Client: The target is a PadR N-terminal domain-containing transcription regulator from Lactobacillales: MMMKNYRQQLKKGIMATVILKIIASKTTYGYEIIKALRQYQTLVTKEGSLYPILYRLEDEGLITSDWVLSDNSKKPRKFYTITASGRTELKQVSAEWQLFASEVSAVLQDGSEQNG

The starting design is a 67-residue minibinder: SAIEAYIRRVKRILRYLLKNKKFKNPEEVVKAAIVELKKNLDEPIESEEEYADMEFFVQEILNEVQQ

Structure prediction before any mutation:
């Protein structure tokens, strides 16, 4: 394992929120979440990394899960649904992230404006 | 129920593999379990998407077995 995986280090603080947002958009299952994340270069996530996040979100009451077997399915799938608490948390963290990310960007790009 | 029976079958395969074989990581356990599951499928798993979906399904059940 590379100790200098900066992308993974940056992602650790926000990936649960990203995944919660995907589930908020529609009730979905793990592979569909992986496909949604694959559309973004920096958010690509493997099965082994996704499950601990889903487990924690459910343990915290932000999502629920249910095993479903449809008539045309070869196997059951575990579907995830956002809870009322999950929607509240998503709104709050999204607002905090927007402020945090804008301030981080300002600091990282501020080479000459600190004399103010 | 049919869902419970299917999940029990997967758990049984996973417990057998964990008890009777040595694996370096969970991914190897999952791949071996898929091989066993494929022996009983009428239709093959032919696409990368289908295989990845099966990996996630088996991984979720493996996590329950190891809790």
């Amino acid at each position: 394992m590379m100790m200098k995986n900066y992308r993974q280090q940056l992602k650790k603080g926000i990936m649960a929120t990203v995944i919660l947002k995907i589930i908020a958009s529609k009730t979905t299952y793990g592979y569909e979440i992986i496909k949604a994340l694959r559309q973004y270069q920096t958010l690509v996530t493997k099965e082994g990394s996704l499950y601990p996040i889903l487990y924690r979100l459910e343990d915290e009451g932000l999502i629920t899960s249910d095993w479903v077997l449809s008539d045309n399915s070869k196997k059951p799938r575990k579907f995830y649904t956002i809870t009322a608490s999950g929607r509240t948390e998503l709104k709050q963290v999204s607002a905090e992230w927007q402020l945090f990310a804008s301030e981080v960007s300002a600091v990282l790009q501020d080479g000459s404006e600190q004399n103010g | 129920s049919a869902i419970e029976a299917y999940i029990r079958r997967v758990k049984r395969i996973l417990r057998y593999l964990l008890k009777n074989k040595k694996f370096k990581n969970p991914e190897e356990v999952v791949k071996a379990a898929i091989v066993e599951l494929k022996k009983n499928l009428d239709e093959p798993i032919e696409s990368e998407e289908e295989y990845a979906d099966m990996e996630f399904f088996v991984q979720e059940i493996l996590n329950e077995v190891q809790q």

Where do they meet?

Consultant: The target offers a helical surface including Tyr31, Ile34, Arg38, Glu47 and Tyr51, strand residues Trp67, Arg77 and Lys78, and a loop carrying Lys74, Lys75 and Pro76. The binder engages them mainly through helix 3, with help from helix 1. All structures and outcomes here are computed, not measured.

Client: What happens to affinity when P44K/E60D is introduced into the binder?

Consultant: Predicted affinity rises, and both swaps are kept. In a binder loop, Pro44 only grazes target Lys74, whereas Lys44 makes a backbone hydrogen bond to Lys75. On helix 3, Glu60 lies against target Tyr51 and Lys78 and hydrogen-bonds to Tyr80. The shorter Asp60 bonds to Tyr51 instead, touches Trp67 and forms a salt bridge with Lys78. Either swap could be responsible.

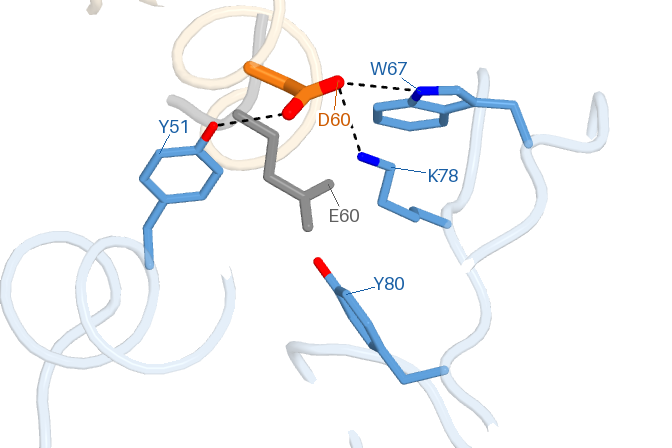
E60D is shown with the old side chain gray, the new one orange, and target Tyr51, Trp67, Lys78 and Tyr80 blue. Only one of the repeated predictions is pictured each time, with dashes for its possible hydrogen bonds; the discussion ignores those that don't recur across predictions.

Client: Is the F56M variant predicted to improve on the best design so far?

Consultant: No, it is a step backward. Phe56, on binder helix 3, nestles among target Gly30, Ile34, Glu47, Leu50 and Tyr51. Methionine retains only Tyr51, suggesting that a slim, flexible chain cannot fill this largely nonpolar patch as the ring does.

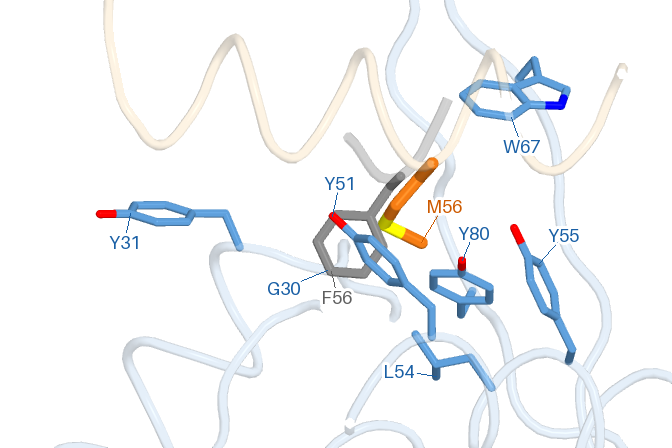
F56M is shown with target residues including Gly30, Tyr31 and Tyr51.

Client: Is the E48Y variant a stronger binder?

Consultant: No, it is predicted to be far weaker. Glu48, on binder helix 3, hydrogen-bonds to target Tyr31 and pairs with Arg38. Tyrosine lacks the charge for that pairing, a plausible cause, but the variant cannot be placed reliably, so its contacts are unknown.

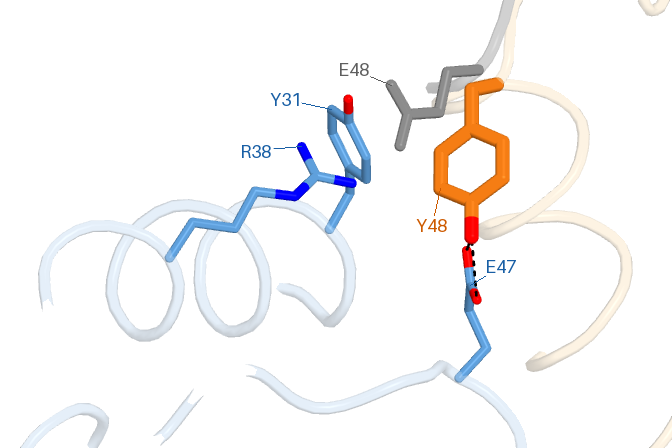
E48Y is shown with target Tyr31, Arg38 and Glu47.

Client: What's the binding outcome of D53I?

Consultant: A large predicted reduction. Asp53, on binder helix 3, forms a salt bridge with target Arg77. The isoleucine variant's position is uncertain, but a branched hydrocarbon is probably a poor partner for that positive charge.

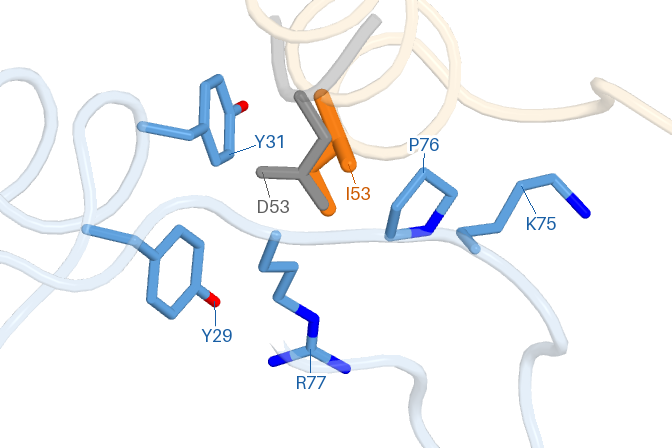
D53I is shown with target residues including Lys75, Pro76 and Arg77.

Client: How does affinity respond to Y6W/F56P?

Consultant: It is predicted to fall. On binder helix 1, Trp6 keeps tyrosine's contact with target Pro76, adding Lys75 and a hydrogen bond to the Lys74 backbone. Binder Pro56 abandons most of phenylalanine's patch, touching only target Tyr51 and Trp67, and may distort helix 3. Proline is the likelier cause, though the swaps are not separated.

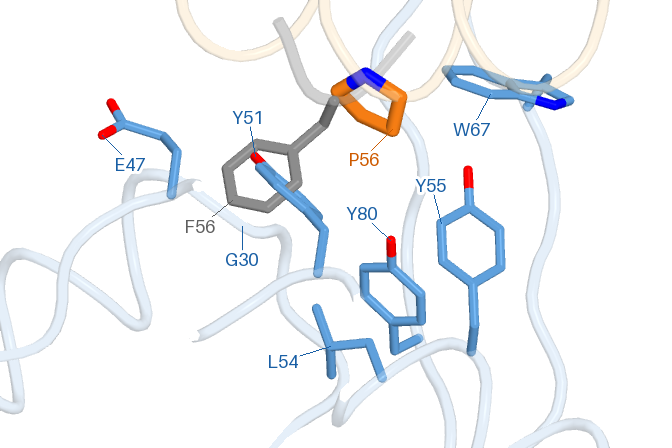
F56P is shown with target residues including Gly30, Tyr51 and Trp67.

Client: Is I45R expected to be an improvement?

Consultant: No, a step backward. Binder loop residue Ile45 brushes target Lys75, and arginine finds no lasting partner. The contacts explain little, although extra positive charge may be unwelcome near the target's lysines.

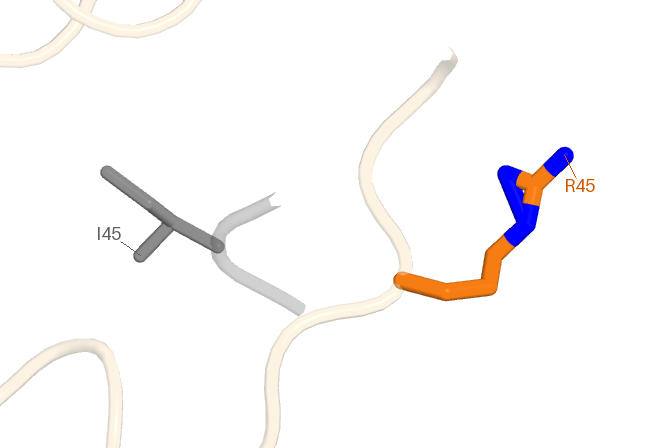
I45R is shown with the old binder laid onto the new pose and no target residue close enough to draw.

Client: Does A52F bind more strongly than the best design so far?

Consultant: No, it is predicted to be equivalent, so alanine stays. On binder helix 3, Ala52 rests against target Tyr31 and Glu47. Phenylalanine also reaches Ile34, but the added nonpolar contact brings no clear benefit.

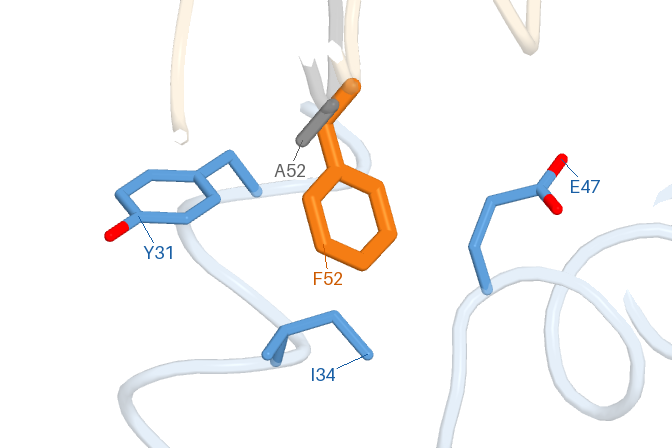
A52F is shown with target Tyr31, Ile34 and Glu47.

Client: What's the outcome of D53N/F56E?

Consultant: A reduction in predicted binding, with no dependable model of the new contacts. Binder Asn53 lacks the charge that pairs with target Arg77, while Glu56 puts an acid in place of the ring beside target Ile34 and Leu50. Either could hurt.

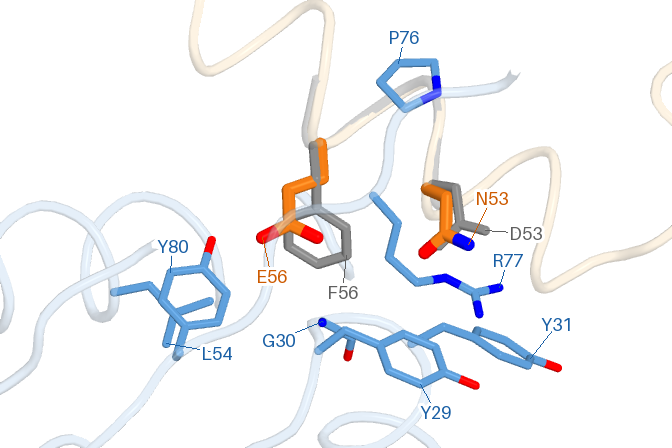
D53N/F56E is laid onto the earlier design's pose, with target residues including Gly30, Tyr31 and Arg77.

Client: What happens to affinity with Q59R?

Consultant: Computed affinity rises, and the swap is carried forward. On binder helix 3, glutamine and arginine both lie against target Tyr51, while binder Asp53 gains packing against target Arg77. Arginine may suit the aromatic ring or the charge of nearby target Glu47, but no new salt bridge appears.

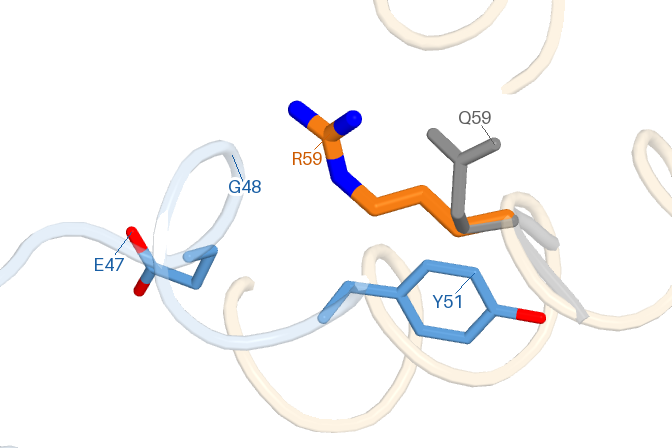
Q59R is shown with target Glu47, Gly48 and Tyr51.

Client: Is F56E alone predicted to improve on that design?

Consultant: No, it is a setback. Binder Glu56 keeps target Tyr51, touches Trp67 and Lys78 and hydrogen-bonds to Tyr80, but leaves Gly30, Ile34, Glu47 and Leu50. Binder Glu48 also loses its bridge to target Arg38. The new contacts apparently cannot replace the ring's fit.

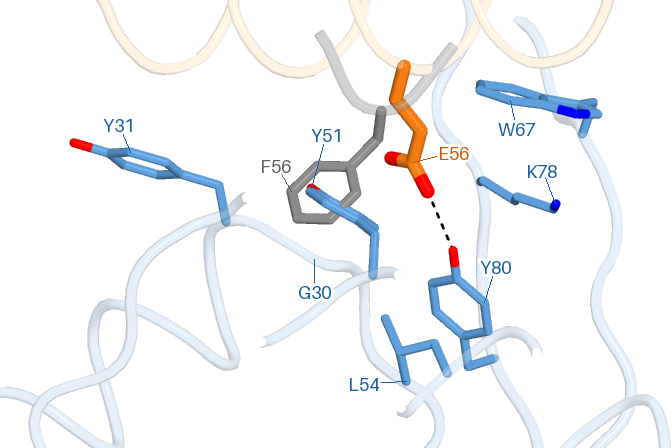
F56E is shown with target residues including Tyr51, Trp67, Lys78 and Tyr80.

Client: Is the E48L variant a stronger binder?

Consultant: No, it is modelled as weaker. Leucine merely skims target Tyr31, without glutamate's hydrogen bond there or its bridge to Arg38. Binder Asn63 also loses contact with target Tyr55. Together with E48Y, this suggests that the position needs its acid.

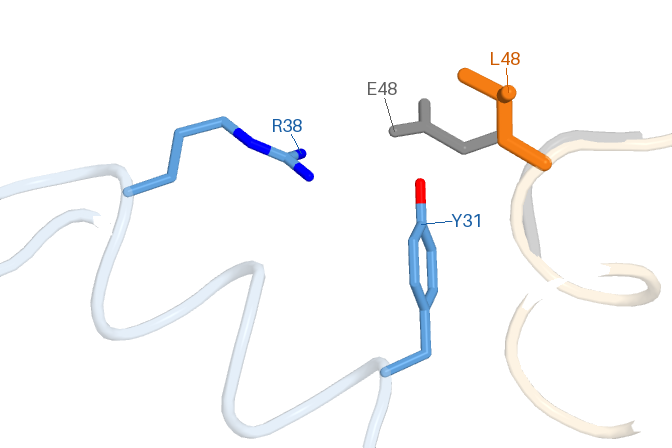
E48L is shown with target Tyr31 and Arg38.

Client: What's the binding outcome of P26I?

Consultant: A predicted improvement, making this the best design so far. The position lies on binder helix 2, where neither residue steadily touches the target, so the contacts do not explain the gain. Replacing proline might stabilize the binder's own fold.

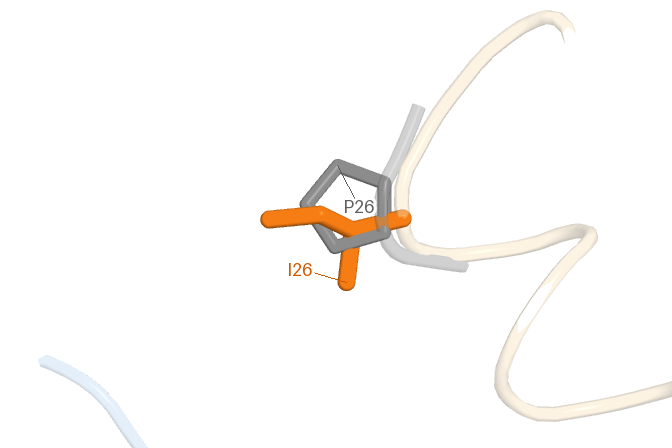
P26I is shown with no target residue close enough to draw.

Client: What happens to affinity when A52F is introduced into this newer design?

Consultant: Predicted affinity falls sharply. Phenylalanine adds target Gly30 and Ile34 to alanine's contacts, while binder Phe56 loses Ile34 and picks up target Leu54 and Tyr80. The two rings may compete for one patch. In the earlier, neutral A52F variant Phe56 keeps Ile34, so the effect seems to depend on the surrounding design.

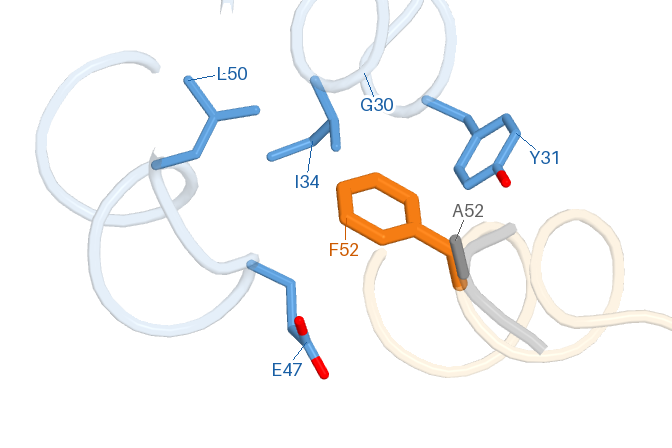
A52F is shown with target Gly30, Tyr31, Ile34, Glu47 and Leu50.

Client: Is F57Y predicted to be an improvement?

Consultant: No, a large step backward. On binder helix 3, either ring sits against target Trp67 and Pro76, but with tyrosine, binder Asp60 loses a hydrogen bond to Trp67. The added hydroxyl may disturb a snug fit, though the contacts hardly explain so large a drop.

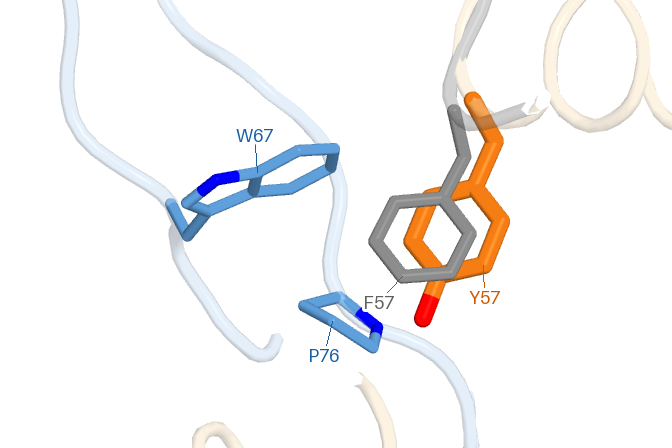
F57Y is shown with target Trp67 and Pro76.

Client: Is the E49F variant stronger than the best design so far?

Consultant: No, it is predicted to be much weaker. Glu49, on binder helix 3, hydrogen-bonds to target Tyr29, touches Tyr31 and forms a salt bridge with Arg77. Phenylalanine can make neither polar link, which probably matters, though how this variant sits remains unresolved.

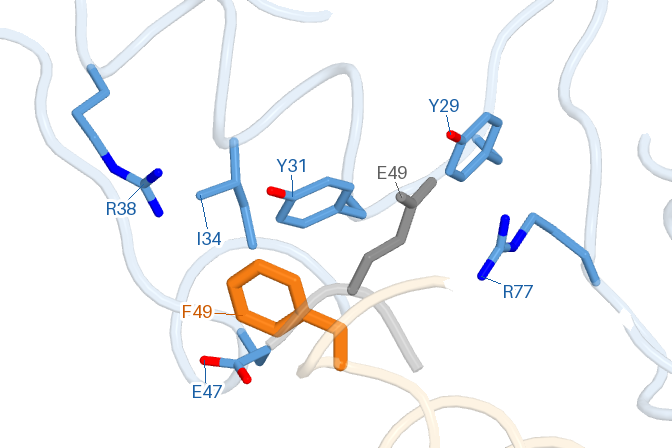
E49F is shown with target residues including Tyr29, Tyr31 and Arg77.

Client: What's the binding outcome of E43L?

Consultant: A predicted improvement, and the swap is kept. Binder loop residue Glu43 forms a salt bridge with target Lys75. Leucine instead leans on target Lys74, which binder Tyr6 now also touches. Covering the hydrocarbon part of that lysine may be worth more than a charge pair between loops.

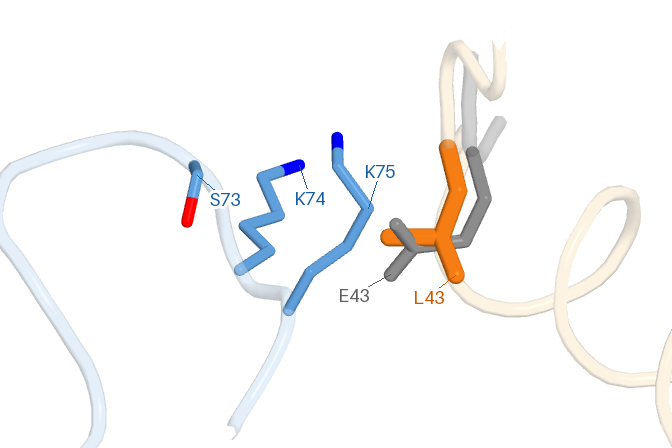
E43L is shown with target Ser73, Lys74 and Lys75.

Client: Which design is best overall?

Consultant: The one carrying P26I/E43L/P44K/Q59R/E60D, predicted to be far better than the start, with a confidently modelled interface: SAIEAYIRRVKRILRYLLKNKKFKNIEEVVKAAIVELKKNLDLKIESEEEYADMEFFVRDILNEVQQ

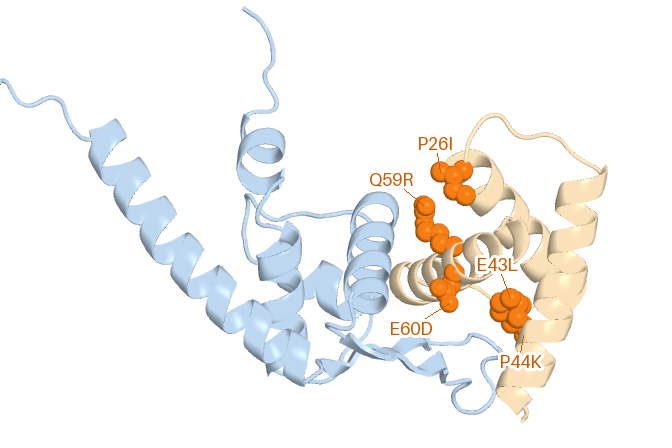
The final complex is shown with the target pale blue, the binder pale orange and the side chains that differ from the start as orange spheres.

Client: What does this target want from a binder?

Consultant: The predictions favor a helix 3 that combines acids with aromatic rings. Binder Glu48 pairs with target Arg38, and binder Glu49 and Asp53 with target Arg77. Binder Asp60 meets target Lys78, although its benefit is seen only together with binder Lys44. Phenylalanine is favored at 56, against target Ile34 and Leu50, and at 57, against Trp67 and Pro76. Around that core, the preferred binder residues are Arg59, Leu43 and, away from the interface, Ile26.

The predictions disfavor hydrophobic replacements for the acids at 48, 49 and 53, loss of the ring at 56, a hydroxyl on the ring at 57, and arginine at 45. Position 52 is safer as alanine, since phenylalanine adds contacts there yet is neutral at best.